# Interface substitutions in a minibinder against a Listeria nucleotide phosphatase

The target was the nucleoside triphosphate/diphosphate phosphatase of Listeria monocytogenes serotype 4b. Its binding site comprised several strands, their adjoining loops and one helix, and faced two helices of a 65-residue minibinder. All structures and effects on binding described here were computed rather than measured.

Target sequence: MYLPKEKEIIQIKSYKHNGKLHRTWKKTVVLKSTENIIIGGNDHTLVVEADGRKWVTREPSICYFHSDYWFNVISMIREDGIYHYCNLGTPFAVDEQALKYIDYDLDIKVFPDGRFHLLDEGEYEQHRRQMKYPDSIDRILRHNVDVLSHWILDKKGPFSPDYIDIWYEKYKEYR

Starting binder sequence: MTKEERKELLAYKLNKGLSDIFNGFSEEILEKYKEEGDKEKYEREMKALKEWKEKVFKQIFKFAL

Initially, binder helix 1 lay against target Tyr15, His17 and Gly19, while helix 2 ran from target Glu96, past Pro91 and Trp70, to Arg139 and His143. Each mutant was made from, and compared with, the best design up to that point, termed the working design.

## Helix 1 at the target's His17 loop

With I21P, binding was expected to decrease relative to the starting design. Proline kept the isoleucine's contact with target His17 and exchanged Gly19 for Ile102. Other contacts formed along helix 1, but binder Asn15 lost its hold on target Pro134 and Ser136. Proline lacks a backbone amide hydrogen and may have altered how the helix sat. The starting design was retained.

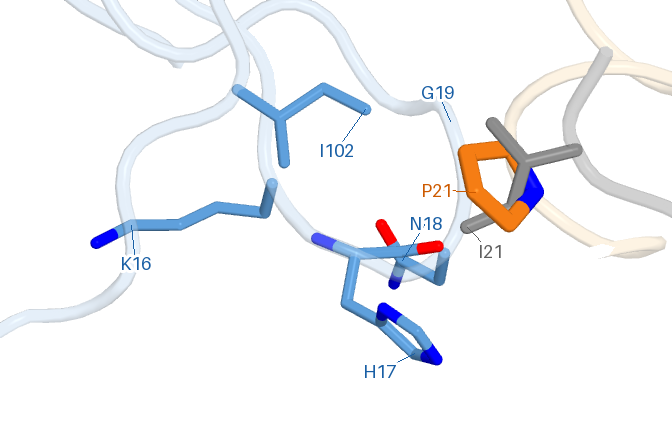
I21P, with the old side chain in gray, the new one in orange, and target residues including His17, Gly19 and Ile102 in blue. These views use one predicted model apiece and draw its polar contacts as dashes; the description keeps to bonds found in a majority of the models.

The F25I mutant was predicted to outperform the working design. Phenylalanine had rested against target Tyr15, whereas isoleucine also reached Gly19 and Ile102, and its backbone hydrogen-bonded to that of Gly19. Binder Phe22 gained target Ile102, and binder Glu28 engaged target Lys13 and Tyr15, although binder Asn15 lost its contacts. The smaller side chain plausibly let this part of the helix settle closer. F25I was carried forward.

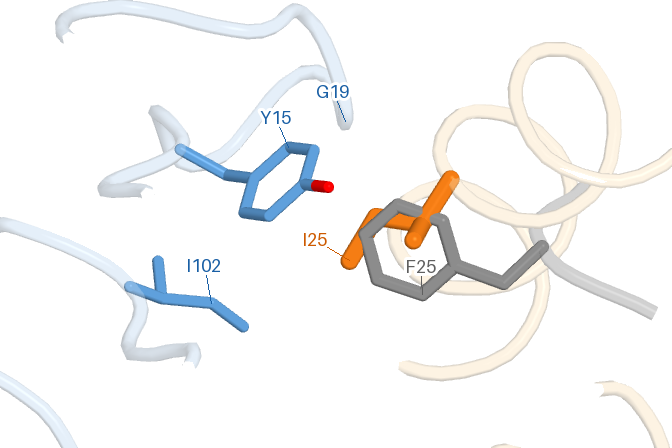
F25I beside target Tyr15, Gly19 and Ile102.

## Helix 2 from the target's Asp95 to His143

E45K+K55M was a predicted gain for binding. Binder Glu45 had placed a negative charge near target Asp95, and the lysine replacing it lay against target Gln97. At binder position 55, a hydrogen bond to the target Phe92 backbone gave way to methionine packing against Pro91. Relief of repulsion, nonpolar packing or both could account for the result, and both substitutions were kept.

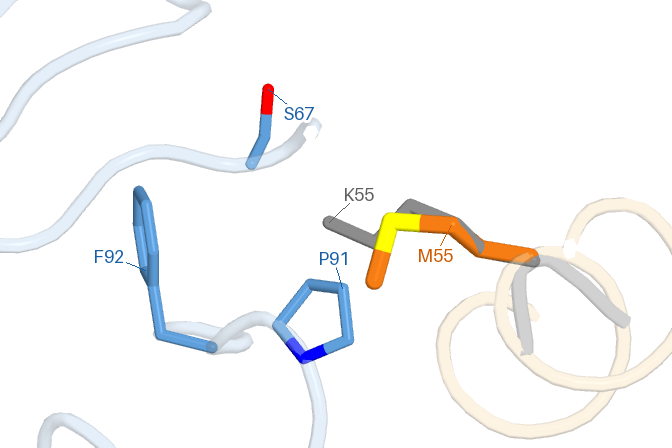
K55M with target Ser67, Pro91 and Phe92.

For M55Y+F63N, the prediction was a probable decrease in binding. Tyrosine stayed against target Pro91 and added hydrogen bonds to Asp68 and the Ser67 backbone. Asparagine retained target Ile140 and bonded to Arg139 through its own backbone, but lacked the phenyl ring's packing against Arg139 and His143. That loss may have outweighed the new polar contacts, although the substitutions were not tested separately. Neither was kept.

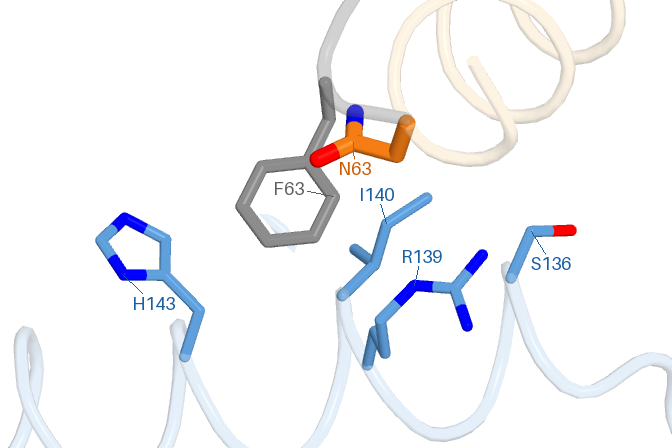
F63N against target Ser136, Arg139, Ile140 and His143.

L14I+K45Q approximately matched the working design in predicted binding. Either side chain at binder position 14, on helix 1, only grazed target Ser136. Glutamine replaced the lysine's contact with target Gln97 by a hydrogen bond to Asp95. Elsewhere, binder Gly17 and Ile21 gained contacts while Ile25 lost some, perhaps offsetting one another. The pair was set aside.

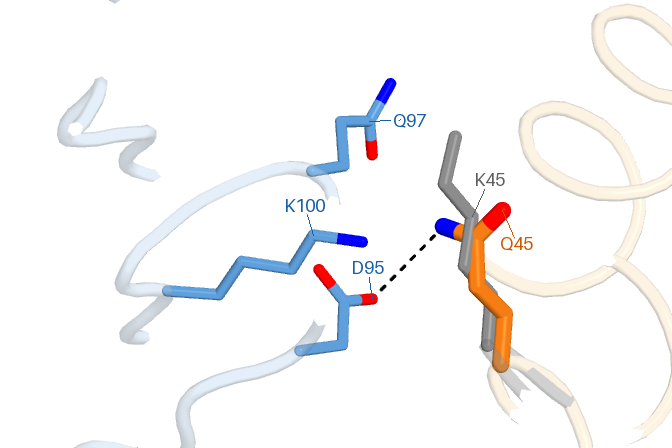
K45Q near target Asp95, Gln97 and Lys100.

## The nonpolar surfaces at target Ile102 and Trp70

F22M was a computed loss for binding. The phenylalanine on helix 1 had packed against target Ile102, which methionine scarcely reached. Binder Ile21 gained contact with that residue, but binder Ile25 lost it. A rigid ring probably supported this nonpolar cluster better than a flexible chain, and Phe22 stayed in the binder.

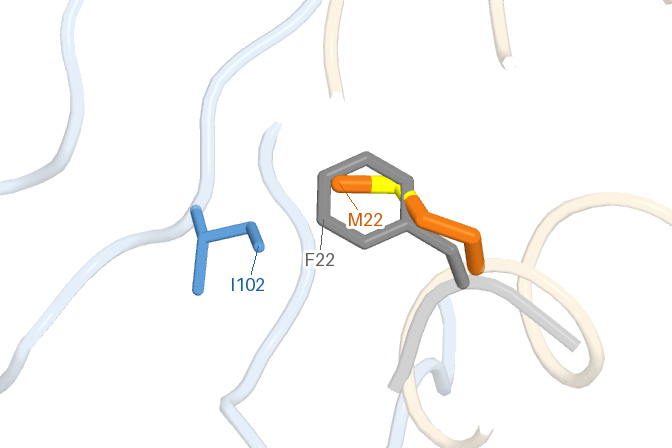
F22M next to target Ile102.

Once L14I+I60L was introduced, binding was expected to increase. On helix 2, Leu60 preserved the contacts with target Trp70, Ser136 and Ile137 and extended to Ile140, while binder position 14 remained marginal. Leucine branches farther from the backbone than isoleucine and generally favors helices, so it may have fitted this patch better, although I60L was never tested alone. Both substitutions entered the working design.

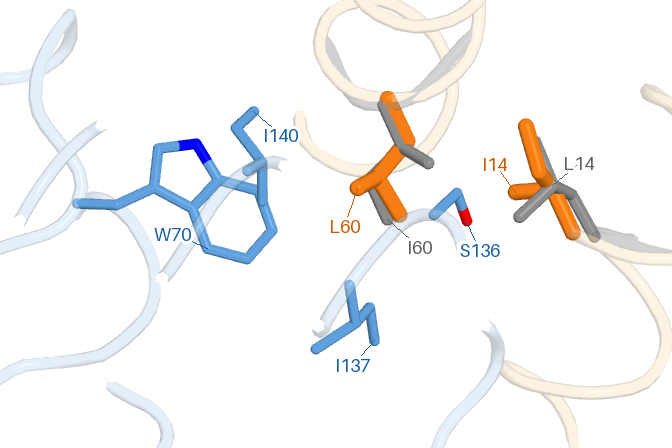
L14I+I60L with target Trp70, Ser136, Ile137 and Ile140.

In this background, I21P was predicted to slightly outperform the working design. Proline touched target His17 and Ile102, as isoleucine now did, and binder Ile25 regained target Ile102. The binder Asn15 contacts that proline had disrupted in the starting design had already disappeared with F25I, which may explain why the same substitution fared differently. I21P was carried forward.

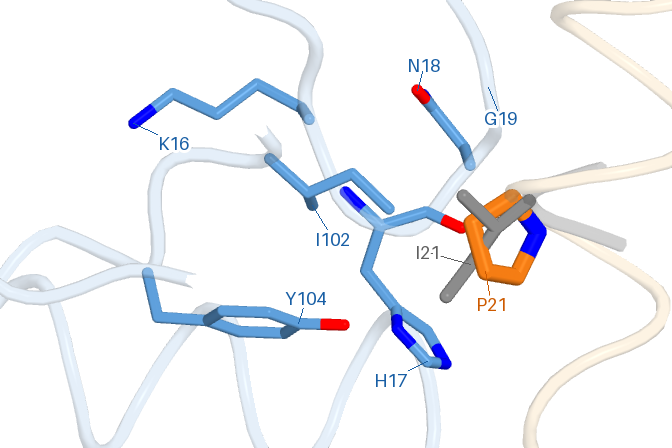
I21P beside the target loop from Lys16 to Gly19, with Ile102 and Tyr104.

## The center and flanks of the helix 2 interface

K45P was a slight loss for modelled binding. Lysine by now lay against target Asp95, which proline only brushed, although binder Ile25 picked up target Gly19. Removing a positive charge beside an acidic residue, or straining helix 2, could explain the small penalty. Lysine was retained.

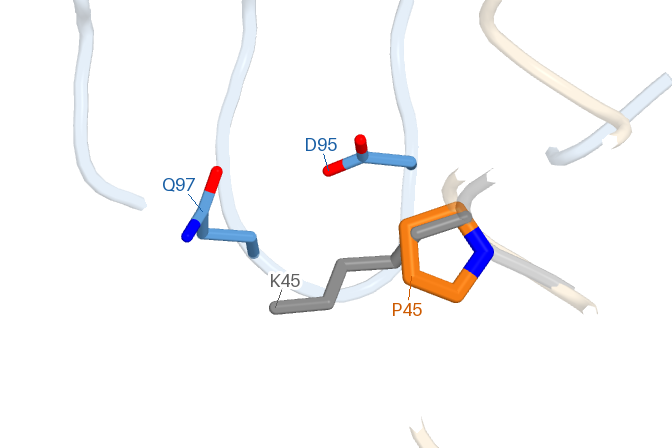
K45P near target Asp95 and Gln97.

With Q59M, binding was expected to stay about level. Glutamine had hydrogen-bonded to target Trp70 and the Ser67 backbone. Methionine instead rested on target Asp68 and Pro91, and binder Val56 lost contact with target Thr90. The new packing apparently compensated for the lost interactions, and the working design was unchanged.

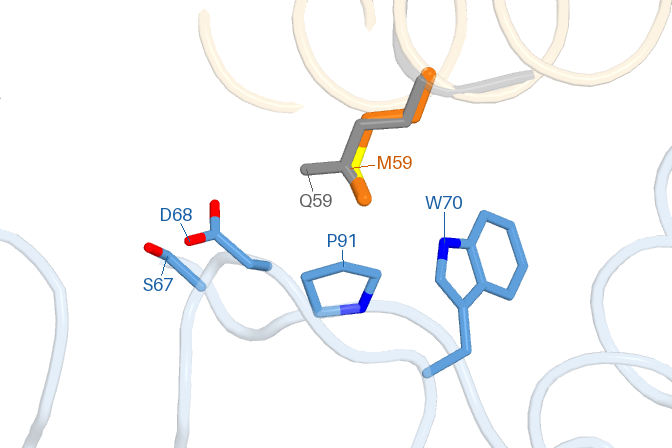
Q59M among target Ser67, Asp68, Trp70 and Pro91.

The W52I mutant was predicted to underperform the working design by a wide margin. In the middle of helix 2, tryptophan had spanned target Ala93, Lys100, Tyr101 and Ile102 and donated a hydrogen bond to the Pro91 backbone. Isoleucine kept only Ala93, and binder Ile25 also separated from target Ile102. The small aliphatic side chain offered neither the indole's broad surface nor its donor, which probably explained the loss. It was rejected.

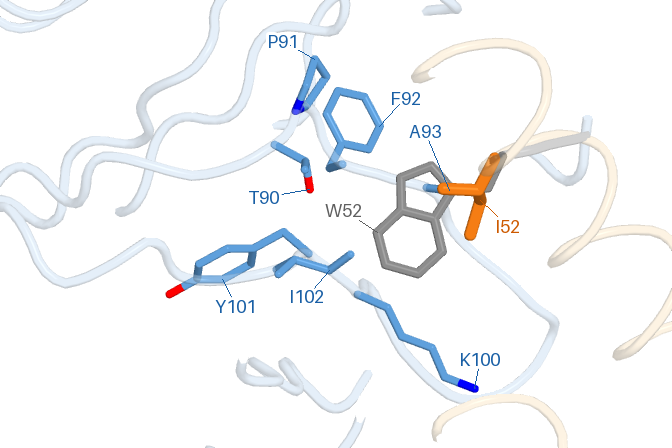
W52I with target Thr90 to Ala93 and Lys100 to Ile102.

R44Y was essentially binding-neutral in the predictions. Arginine had formed a salt bridge with target Glu96. Tyrosine gave this up but lay against target Tyr2, Asp95 and Glu96, while binder Ala48 also reached Asp95. Broader packing seemed to balance the missing charge pair, and arginine was kept.

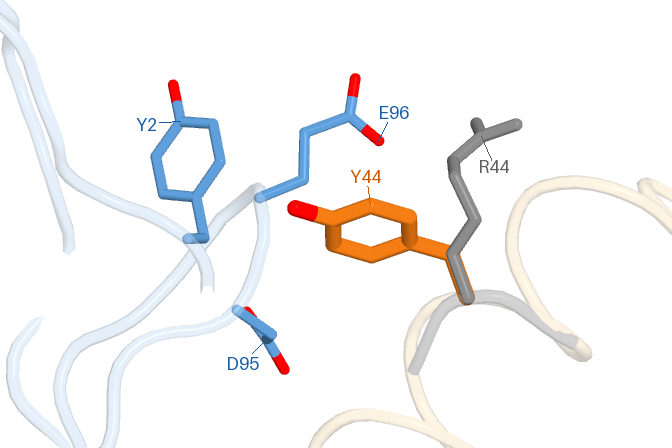
R44Y beside target Tyr2, Asp95 and Glu96.

## Central and peripheral positions on both helices

With P21E+W52F, binding was expected to fall far below that of the working design. The mutant could not be placed reliably on the target, so no new contacts could explain the result. Glutamate introduced charge where proline had met target His17 and Ile102, and phenylalanine lacked the tryptophan's donor to the target Pro91 backbone. Either could have contributed, and neither was adopted.

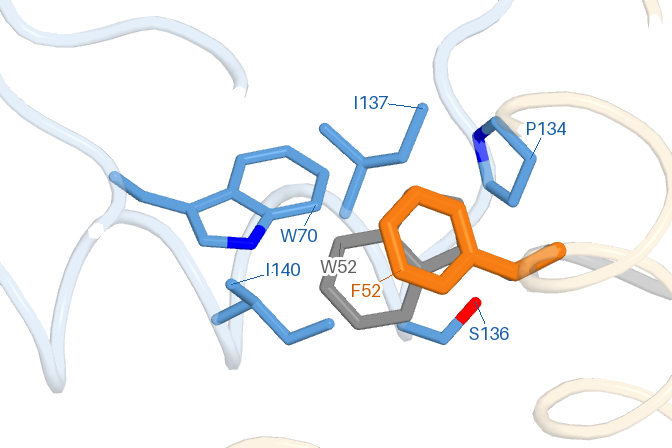
W52F, with the old binder superimposed on the new pose, near target Trp70, Pro134, Ser136, Ile137 and Ile140.

I14Y+K41R underperformed the working design in computed binding. Tyrosine made no stable target contact where isoleucine had skimmed Ser136, whereas arginine turned a glancing approach to target Glu96 into a salt bridge. Binder Leu18 gained target Pro134 and Ile137, but binder Ile25 lost target Ile102. Helix 1 may have shifted, though the contacts did not clearly explain the decline. The pair was discarded.

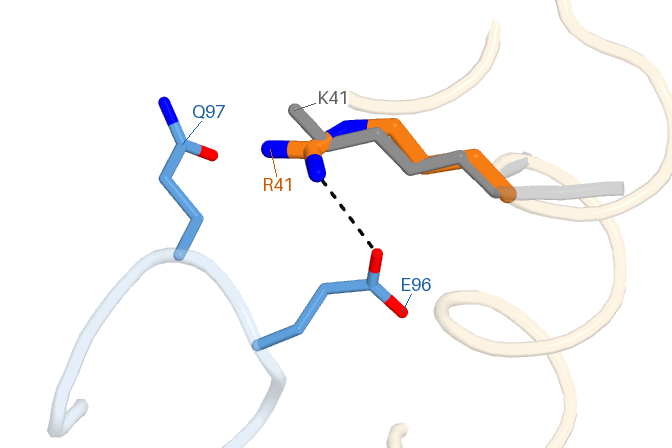
K41R next to target Glu96 and Gln97.

K45Q alone was predicted to be roughly binding-neutral. Glutamine lay against target Asp95, as lysine had, and added a hydrogen bond to it, while binder Ile14 settled against target Ser136. As with L14I+K45Q, the result suggested that position 45 did not require a positive charge. The working design kept lysine.

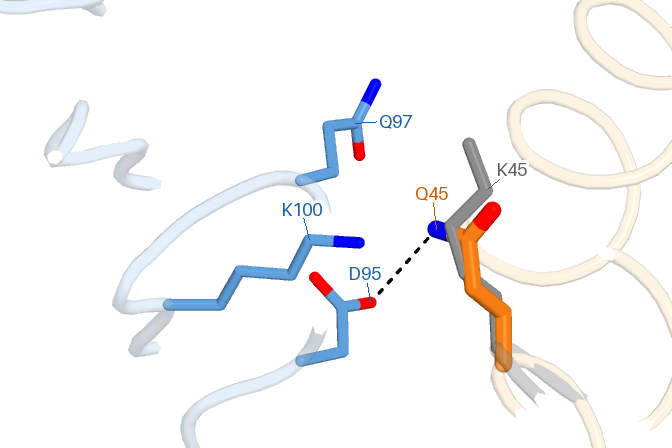
K45Q with target Asp95, Gln97 and Lys100.

For W52L+L60S, a large decrease in binding was expected. No dependable bound arrangement emerged, leaving the new contacts unknown. Leucine removed the indole that had covered target Ala93 and Lys100 to Ile102, and serine put a small polar group where leucine had met target Trp70, Ile137 and Ile140. Both plausibly reduced nonpolar burial, but their effects could not be separated. Neither was kept.

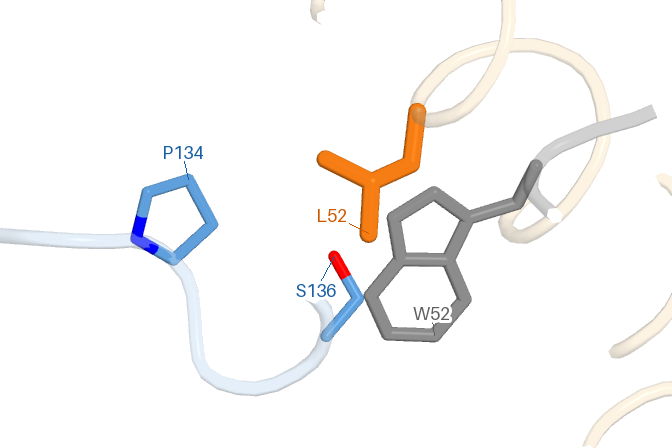
W52L, with the old binder superimposed on the new pose, near target Pro134 and Ser136.

## The interface as a whole

The best design carried L14I+I21P+F25I+E45K+K55M+I60L. Its predicted binding was far better than that of the starting design, and its interface was modelled with confidence.

Final binder sequence: MTKEERKELLAYKINKGLSDPFNGISEEILEKYKEEGDKEKYERKMKALKEWKEMVFKQLFKFAL

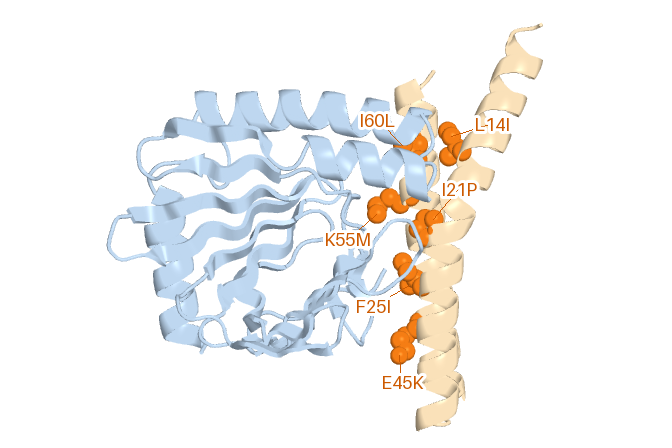
The final complex, with the target in pale blue, the binder in pale orange and side chains that differ from the start as orange spheres.

The predictions most strongly favored tryptophan at binder position 52, covering the target strands and bonding to the Pro91 backbone; every mutant lacking it fared far worse. Along the same helix, the favored design placed nonpolar side chains: Met55 against target Pro91, Val56 and Leu60 against target Trp70, and Phe63 against the target helix. Val56 was never varied, and support for the others came from paired substitutions.

On binder helix 1, the predictions favored aromatic Phe22 and compact Ile25 around target Ile102, with binder Glu28 pairing with target Lys13. Proline at position 21 helped slightly in the later background but hurt in the starting one. The binder's polar flanks were more tolerant, accepting arginine or tyrosine at 44, lysine or glutamine at 45, and glutamine or methionine at 59. The predictions argued against shrinking binder Trp52 or replacing Phe22 with methionine and, more weakly, against proline or an acidic side chain opposite target Asp95. An added hydrogen bond or salt bridge did not by itself ensure better predicted binding.